Changes to a nanobody designed against an ACCELERATED CELL DEATH 6-like protein

Target, protein ACCELERATED CELL DEATH 6-like from Typha angustifolia: MRKKLFKLAMQDKWEEVIEIYKNNPQVQGENLTRAKGTTLHVAISAGKEDVALQLLLEVSKENVEKILKTKNETLSTPLHVAASHGMHRACWNMAERCPTLVTTERNRRGETPLFTAARHGKEDAFFALERWVQRVNPPPKDMRKRDVTHCRREEDGNSILHFAILGEYLGLANEIIEL

Starting nanobody, numbered sequentially: DVQLVESGGGLVQAGGSLRLSCAASGFTFSDYAMYWGRQAPGKGREWVSGIDAFRGTTAYASSVKGRFTISRDNAKNTLYLQMNNLKPEDTALYYCVKLKFYDDRLNEKLLGLGYWGQGTQVTVSS

Modelled complex:
Amino acid sequence: MRKKLFKLAMQDKWEEVIEIYKNNPQVQGENLTRAKGTTLHVAISAGKEDVALQLLLEVSKENVEKILKTKNETLSTPLHVAASHGMHRACWNMAERCPTLVTTERNRRGETPLFTAARHGKEDAFFALERWVQRVNPPPKDMRKRDVTHCRREEDGNSILHFAILGEYLGLANEIIEL
Amino acid sequence: DVQLVESGGGLVQAGGSLRLSCAASGFTFSDYAMYWGRQAPGKGREWVSGIDAFRGTTAYASSVKGRFTISRDNAKNTLYLQMNNLKPEDTALYYCVKLKFYDDRLNEKLLGLGYWGQGTQVTVSS
Repeated sequence: MRKKLFKLAMQDKWEEVIEIYKNNPQVQGENLTRAKGTTLHVAISAGKEDVALQLLLEVSKENVEKILKTKNETLSTPLHVAASHGMHRACWNMAERCPTLVTTERNRRGETPLFTAARHGKEDAFFALERWVQRVNPPPKDMRKRDVTHCRREEDGNSILHFAILGEYLGLANEIIEL
Repeated sequence: DVQLVESGGGLVQAGGSLRLSCAASGFTFSDYAMYWGRQAPGKGREWVSGIDAFRGTTAYASSVKGRFTISRDNAKNTLYLQMNNLKPEDTALYYCVKLKFYDDRLNEKLLGLGYWGQGTQVTVSS
């Protein structure tokens, strides 16, 4: 089943992939290959945001947390990959289904999906995810108490602002400062 | 529990006007694009109009453009459709629609993946 799904995905036969995915819930959390991750990871990496949205619709409420927390070889969730590709619609919908993904899941580099979006300069994905962070953890009126640990890379503590400047994304850095 | 409750339909003579309302609950209304669809007797469901959540961008089917105006009041969680210069071919059951997922494009092909209300009947007599 996993090898068939991967082969169909590589052949760009996404309608067949969606149908198999819908009818076989057990495959939804399985890595199709060791390196490429689940069906969601593969669709997102192929640039297929509309396919990713349809796949996500087929995931039950009971299974969605497990499936969306499944990591590929780089310890990236599907949300990390969507964030790095700037897929703000996929980011929103995954965050809606499992809001803790945005701030608690870290990849091999120690990055949250929000950090990953900023590091790649993906403004729309960043703001989609940041809006969910604010909804789950509304900013306190005393900004000194604002929890910003999700904005730091676990390995070396570099901030989102640091990487936005290093990447010469002045517009994104400016918007982060105004937060 | 997405709930969409339409009202404001009725019988009207050709050339007349009606204003439809849709009371929405069970989701954060202000975050989502909203749509009107309709179904004429013996026909399939047809997209009528859409309005996005953040920019207020609107889109209309060619058959209603210039006659119908979609609007929303986020404070009241209410979607509206102002229908002017009504024609007998506008006779249909009108539905409020919310997609089952977030999409900021007003894409009529996605309405098959939506929550549809119970509908409100509009009948235009000649």

All structures and binding effects here were predicted by computer, not observed in experiments.

Mutant 1. The starting nanobody, our first template, received p.Asp31Thr in CDR1, plus p.Tyr102Trp and p.Gly114Ala in CDR3. Asp31 had touched target Trp92 and formed salt bridges with Arg131 and Arg135; Tyr102 had touched target Arg89 and Trp92, with a backbone hydrogen bond to Asn93; Gly114 had no steady contact. Predicted affinity increased, and this became the template. Thr31 kept only Trp92, and Ala114 stayed free. Trp102 retained tyrosine's contacts and added His88, so its larger ring may have helped, although no change was tested alone.

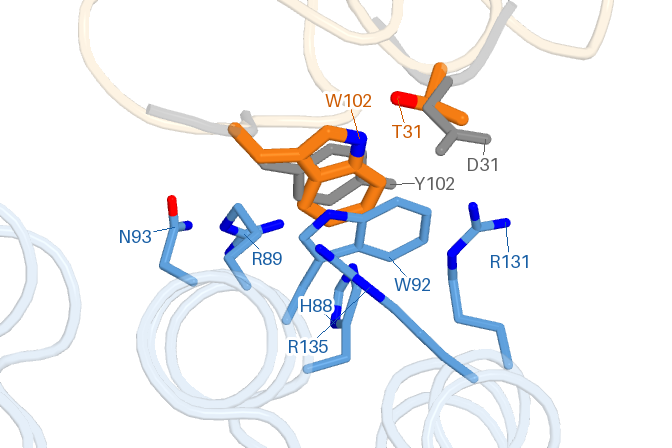
Changes p.Tyr102Trp and p.Asp31Thr with target His88, Arg89, Trp92, Asn93, Arg131 and Arg135 (old side chains gray, new orange, target blue). These views use one predicted model apiece and draw its polar contacts as dashes; the description keeps to bonds found in a majority of the models.

Mutant 2. We next made p.Asn107Thr, at a CDR3 position without steady target contact. It scored above the template and replaced it. Thr107 made no lasting contact either, and binder Asp103 now lay near the like-charged target Asp50. These contacts did not explain the gain.

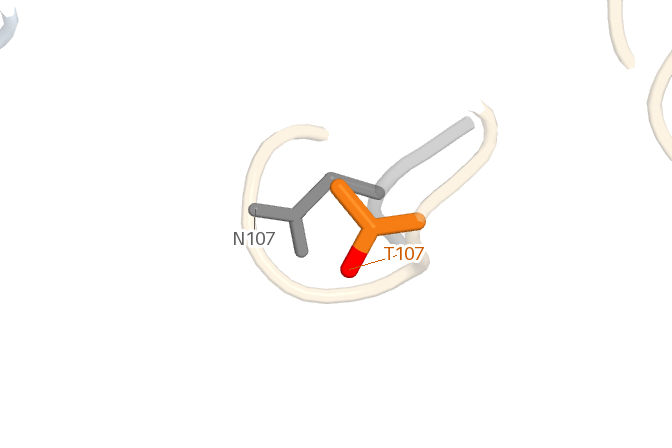
Change p.Asn107Thr, with no target residue close enough to draw.

Mutant 3. Here p.Trp102Tyr, p.Asp104Pro and p.Arg105Gly came together in CDR3. Trp102 had covered target His88, Arg89 and Trp92; Asp104 had hydrogen-bonded to His88 and paired with Arg89; Arg105 had paired with Asp50 and leaned on Arg89. Predicted affinity decreased sharply. No reliable pose emerged, perhaps because two salt bridges were removed at once.

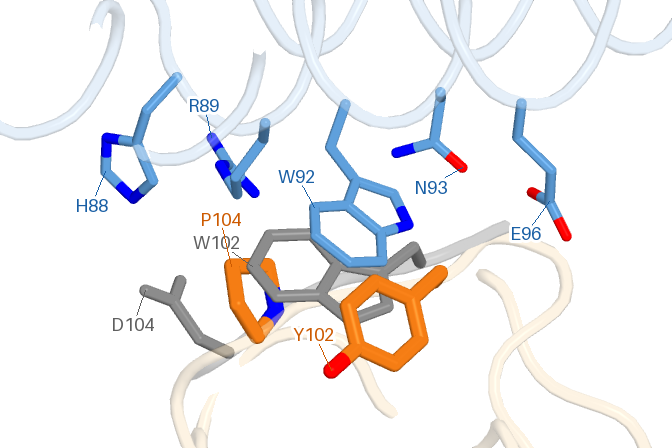
Changes p.Trp102Tyr and p.Asp104Pro with target His88, Arg89, Trp92, Asn93 and Glu96.

Mutant 4. In CDR1 we combined p.Tyr32Asn and p.Ala33Val. Tyr32 had rested on target Glu96 and hydrogen-bonded to it, while Ala33 had no steady partner. Predicted affinity increased, and both changes entered the template. Neither new residue touched the target consistently. The Glu96 bond was apparently dispensable, but the source of the gain was unclear.

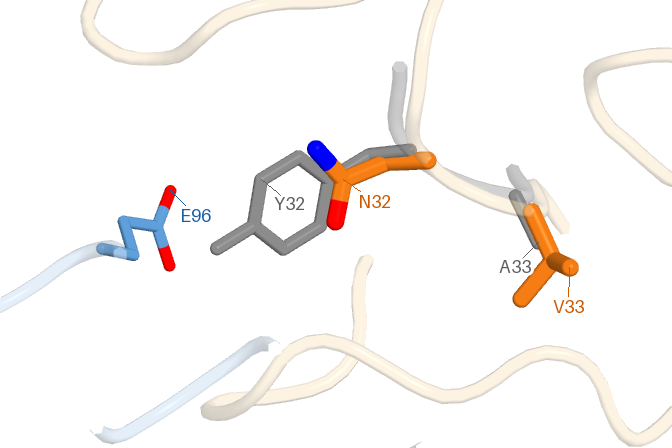
Changes p.Tyr32Asn and p.Ala33Val with target Glu96.

Mutant 5. This mutant carried p.Thr31Asn, p.Trp102Ser and p.Asp103Gln. Thr31 and Trp102 had both touched target Trp92, Trp102 also reached His88, Arg89 and Asn93, and Asp103 had formed a salt bridge with Arg89. It scored far below the template, and its placement was uncertain. Losing the large ring, the charge or both could have been responsible.

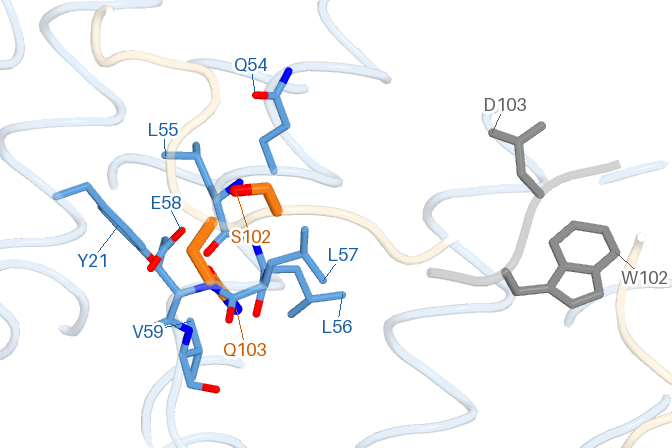
Changes p.Trp102Ser and p.Asp103Gln, overlaid on the template pose, with target Tyr21 and Gln54 through Val59.

Mutant 6. With p.Asp104Glu, we lengthened the acid that had bound target His88 and Arg89 by one methylene. Predicted affinity decreased. Glu104 hydrogen-bonded to His88 and lay against it but lost the salt bridge, and binder Arg105 no longer rested on Arg89. Side-chain length seemed to matter even with the charge preserved.

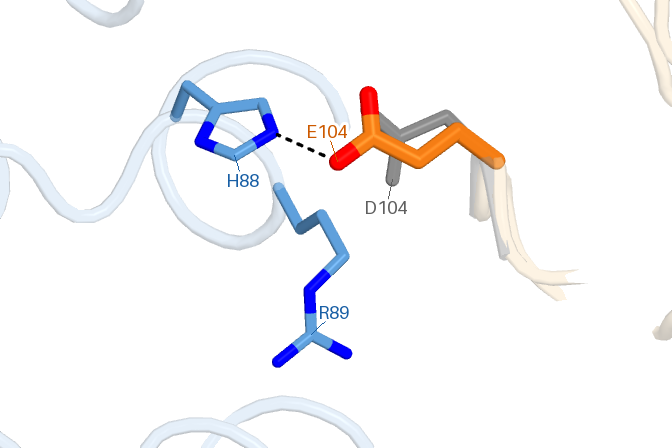
Change p.Asp104Glu with target His88 and Arg89.

Mutant 7. We paired p.Phe54Leu in CDR2 with p.Asp104Asn. Phe54, initially against target Arg131, had by now settled on Trp92, and Asp104 had held His88 and Arg89. The pair scored well below the template. Leu54 had no steady contact, and the neutral Asn104 only grazed its partners. Both losses plausibly contributed.

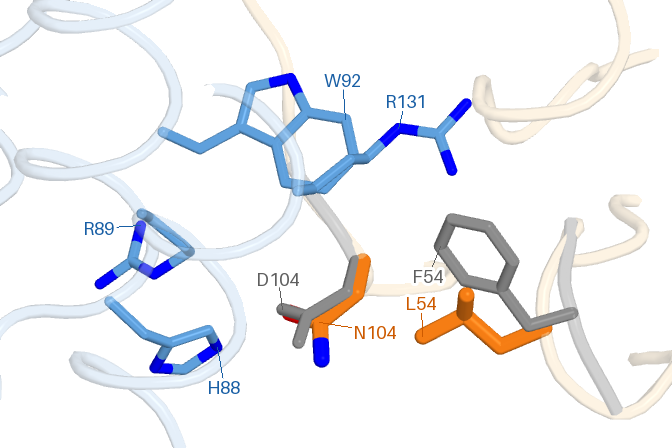
Changes p.Asp104Asn and p.Phe54Leu with target His88, Arg89, Trp92 and Arg131.

Mutant 8. The changes were p.Thr31Glu and, in CDR3, p.Phe101His. Thr31 had touched target Trp92, while Phe101 had lain on Leu53 and Leu57. Predicted affinity decreased steeply, with no dependable pose. A polar imidazole probably suited the two leucines poorly, though the new charge at 31 may also have hurt.

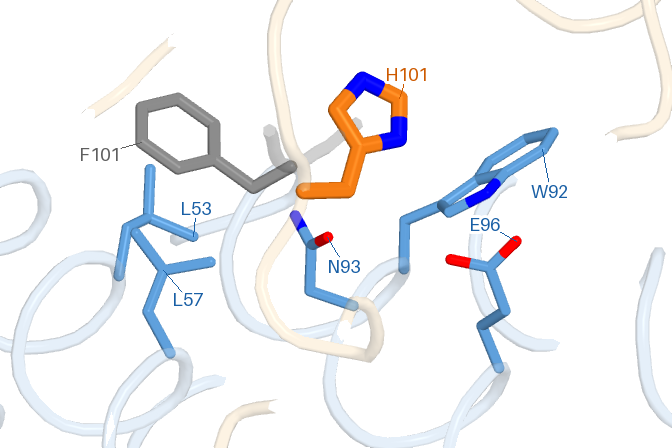
Change p.Phe101His, overlaid on the template pose, with target Leu53, Leu57, Trp92, Asn93 and Glu96.

Mutant 9. We combined p.Trp102Tyr, p.Asp104Pro and p.Gly112Asn in CDR3. Trp102 and Asp104 had both engaged target His88 and Arg89, whereas Gly112 had no steady contact. The mutant scored far below the template. Tyr102 kept only Trp92 and the Asn93 backbone bond, Pro104 and Asp103 rested on Arg89, and Asn112 stayed free. Losing the His88 contacts and the salt bridge from 104 was a likely cause.

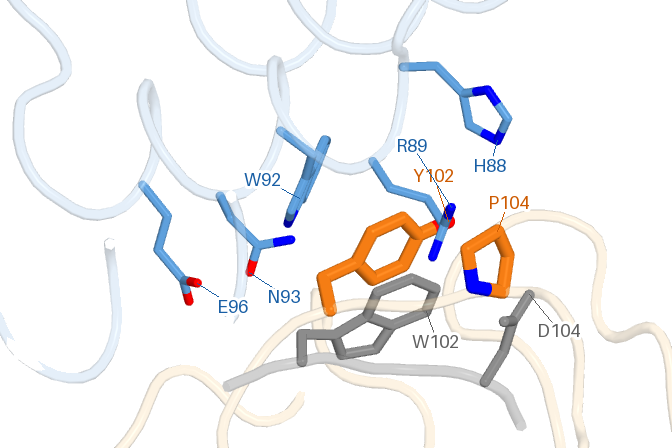
Changes p.Trp102Tyr and p.Asp104Pro with target His88, Arg89, Trp92, Asn93 and Glu96.

Mutant 10. On its own, p.Asp103Gln replaced the acid that had paired with target Arg89 while sitting near Asp50. There was a large decrease in predicted affinity, and the model could not place the nanobody reliably. The salt bridge apparently outweighed any repulsion from Asp50. This change alone could therefore have accounted for mutant 5.

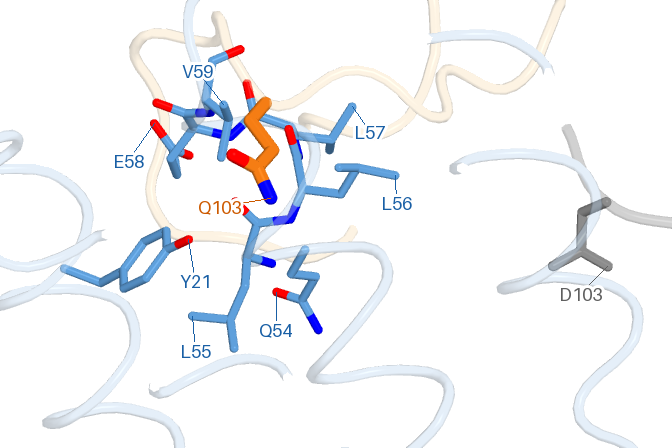
Change p.Asp103Gln, overlaid on the template pose, with target Tyr21 and Gln54 through Val59.

Mutant 11. At the same partner of target Arg89, we tried p.Asp103His. This too scored far below the template. His103 lay against Arg89, but the pose shifted, and binder Arg105 lost both its Asp50 salt bridge and its Arg89 contact. The acid seemed to help position its neighbors.

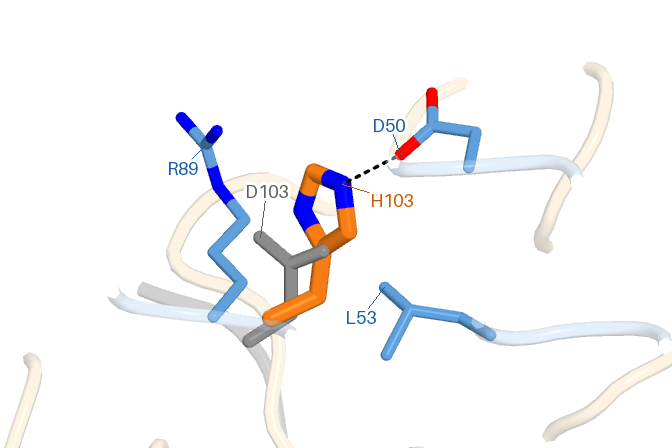
Change p.Asp103His with target Asp50, Leu53 and Arg89.

Mutant 12. Two isoleucines came in through p.Phe101Ile and p.Asp103Ile, where the old residues had met target Leu53 and Leu57, and Arg89, respectively. Predicted affinity decreased greatly, and no trustworthy pose was found. Removing the acid might have sufficed, so Ile101 could not be judged separately.

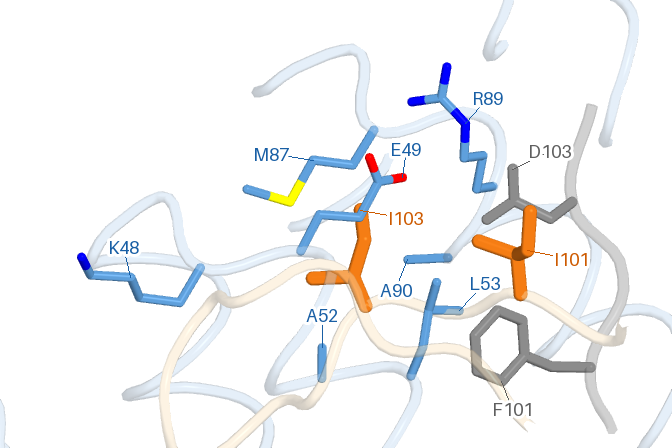
Changes p.Phe101Ile and p.Asp103Ile, overlaid on the template pose, with nearby target residues including Leu53 and Arg89.

Mutant 13. The single change p.Phe54His altered the CDR2 ring that had rested on target Trp92. It scored far below the template and lacked a convincing pose. Histidine, smaller and more polar, presumably made a poorer partner for the indole.

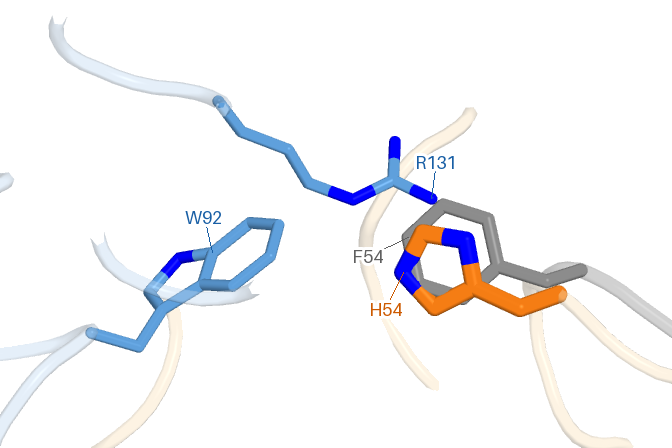
Change p.Phe54His, overlaid on the template pose, with target Trp92 and Arg131.

Mutant 14. We introduced p.Thr31Lys, p.Phe54Trp and p.Asp103Tyr. Thr31 and Phe54 had shared target Trp92, and Asp103 had paired with Arg89. Predicted affinity decreased markedly, leaving the pose unresolved. The missing acid was again a suspect, which obscured the effects of Lys31 and Trp54.

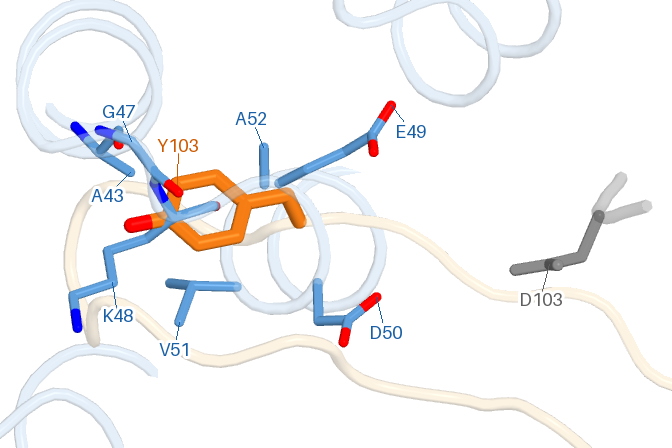
Change p.Asp103Tyr, overlaid on the template pose, with target Ala43 and Gly47 through Ala52.

Mutant 15. This one joined p.Phe54Leu, p.Asp103Gly and, in CDR3, p.Leu113Met. The old residues had contacted target Trp92, Arg89 and Gln54, respectively. It scored far below the template, without a credible pose. Losing both ring and acid offered a likely explanation, leaving the effect of Met113 unknown.

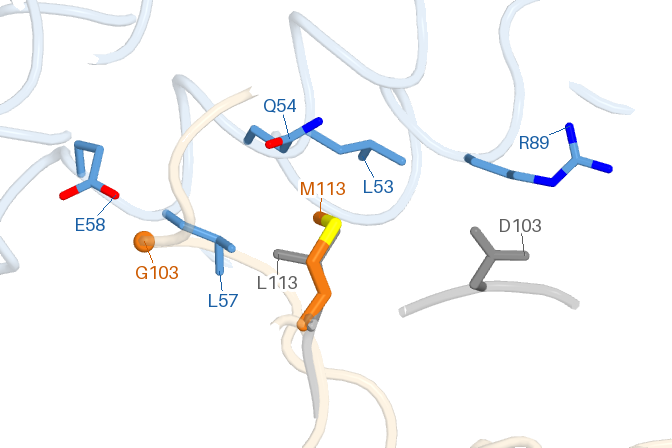
Changes p.Leu113Met and p.Asp103Gly, overlaid on the template pose, with target Leu53, Gln54, Leu57, Glu58 and Arg89.

The best design was mutant 4, which carried p.Asp31Thr, p.Tyr32Asn, p.Ala33Val, p.Tyr102Trp, p.Asn107Thr and p.Gly114Ala. It scored far above the starting nanobody and had a confidently predicted interface.

Its sequence: DVQLVESGGGLVQAGGSLRLSCAASGFTFSTNVMYWGRQAPGKGREWVSGIDAFRGTTAYASSVKGRFTISRDNAKNTLYLQMNNLKPEDTALYYCVKLKFWDDRLTEKLLGLAYWGQGTQVTVSS

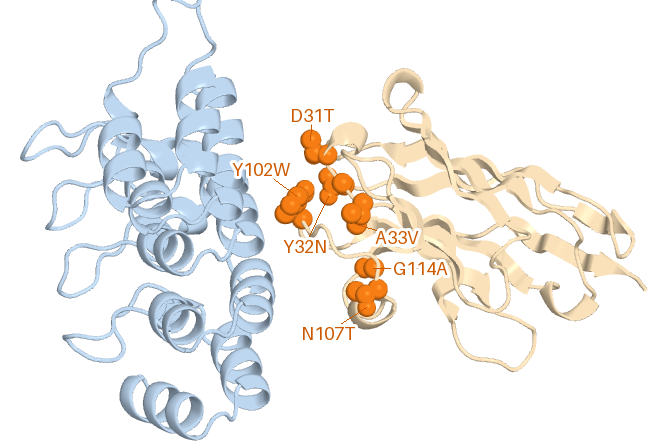
The whole final complex, with the target pale blue, the binder pale orange and side chains differing from the start as orange spheres.

On this helical surface, the predictions favored a CDR3 combining aromatic rings with precisely placed charges. Short acids at binder positions 103 and 104 paired with target Arg89, and Asp104 also bonded to His88. Trp102 spanned target His88, Arg89 and Trp92, with its backbone bonded to Asn93, while binder Phe54 and Thr31 also met Trp92. Phe101 covered target Leu53 and Leu57, and Arg105 paired with Asp50, though neither was changed alone. Binder Lys100 and Leu113 added contacts with Leu57 and Gln54.

The predictions tolerated losing the CDR1 bonds to target Glu96, Arg131 and Arg135. They argued against removing the acid at 103, lengthening the one at 104 or putting histidine at 54. Less certainly, since other changes came along, they also disfavored a neutral residue at 104 and smaller side chains at 101 and 102.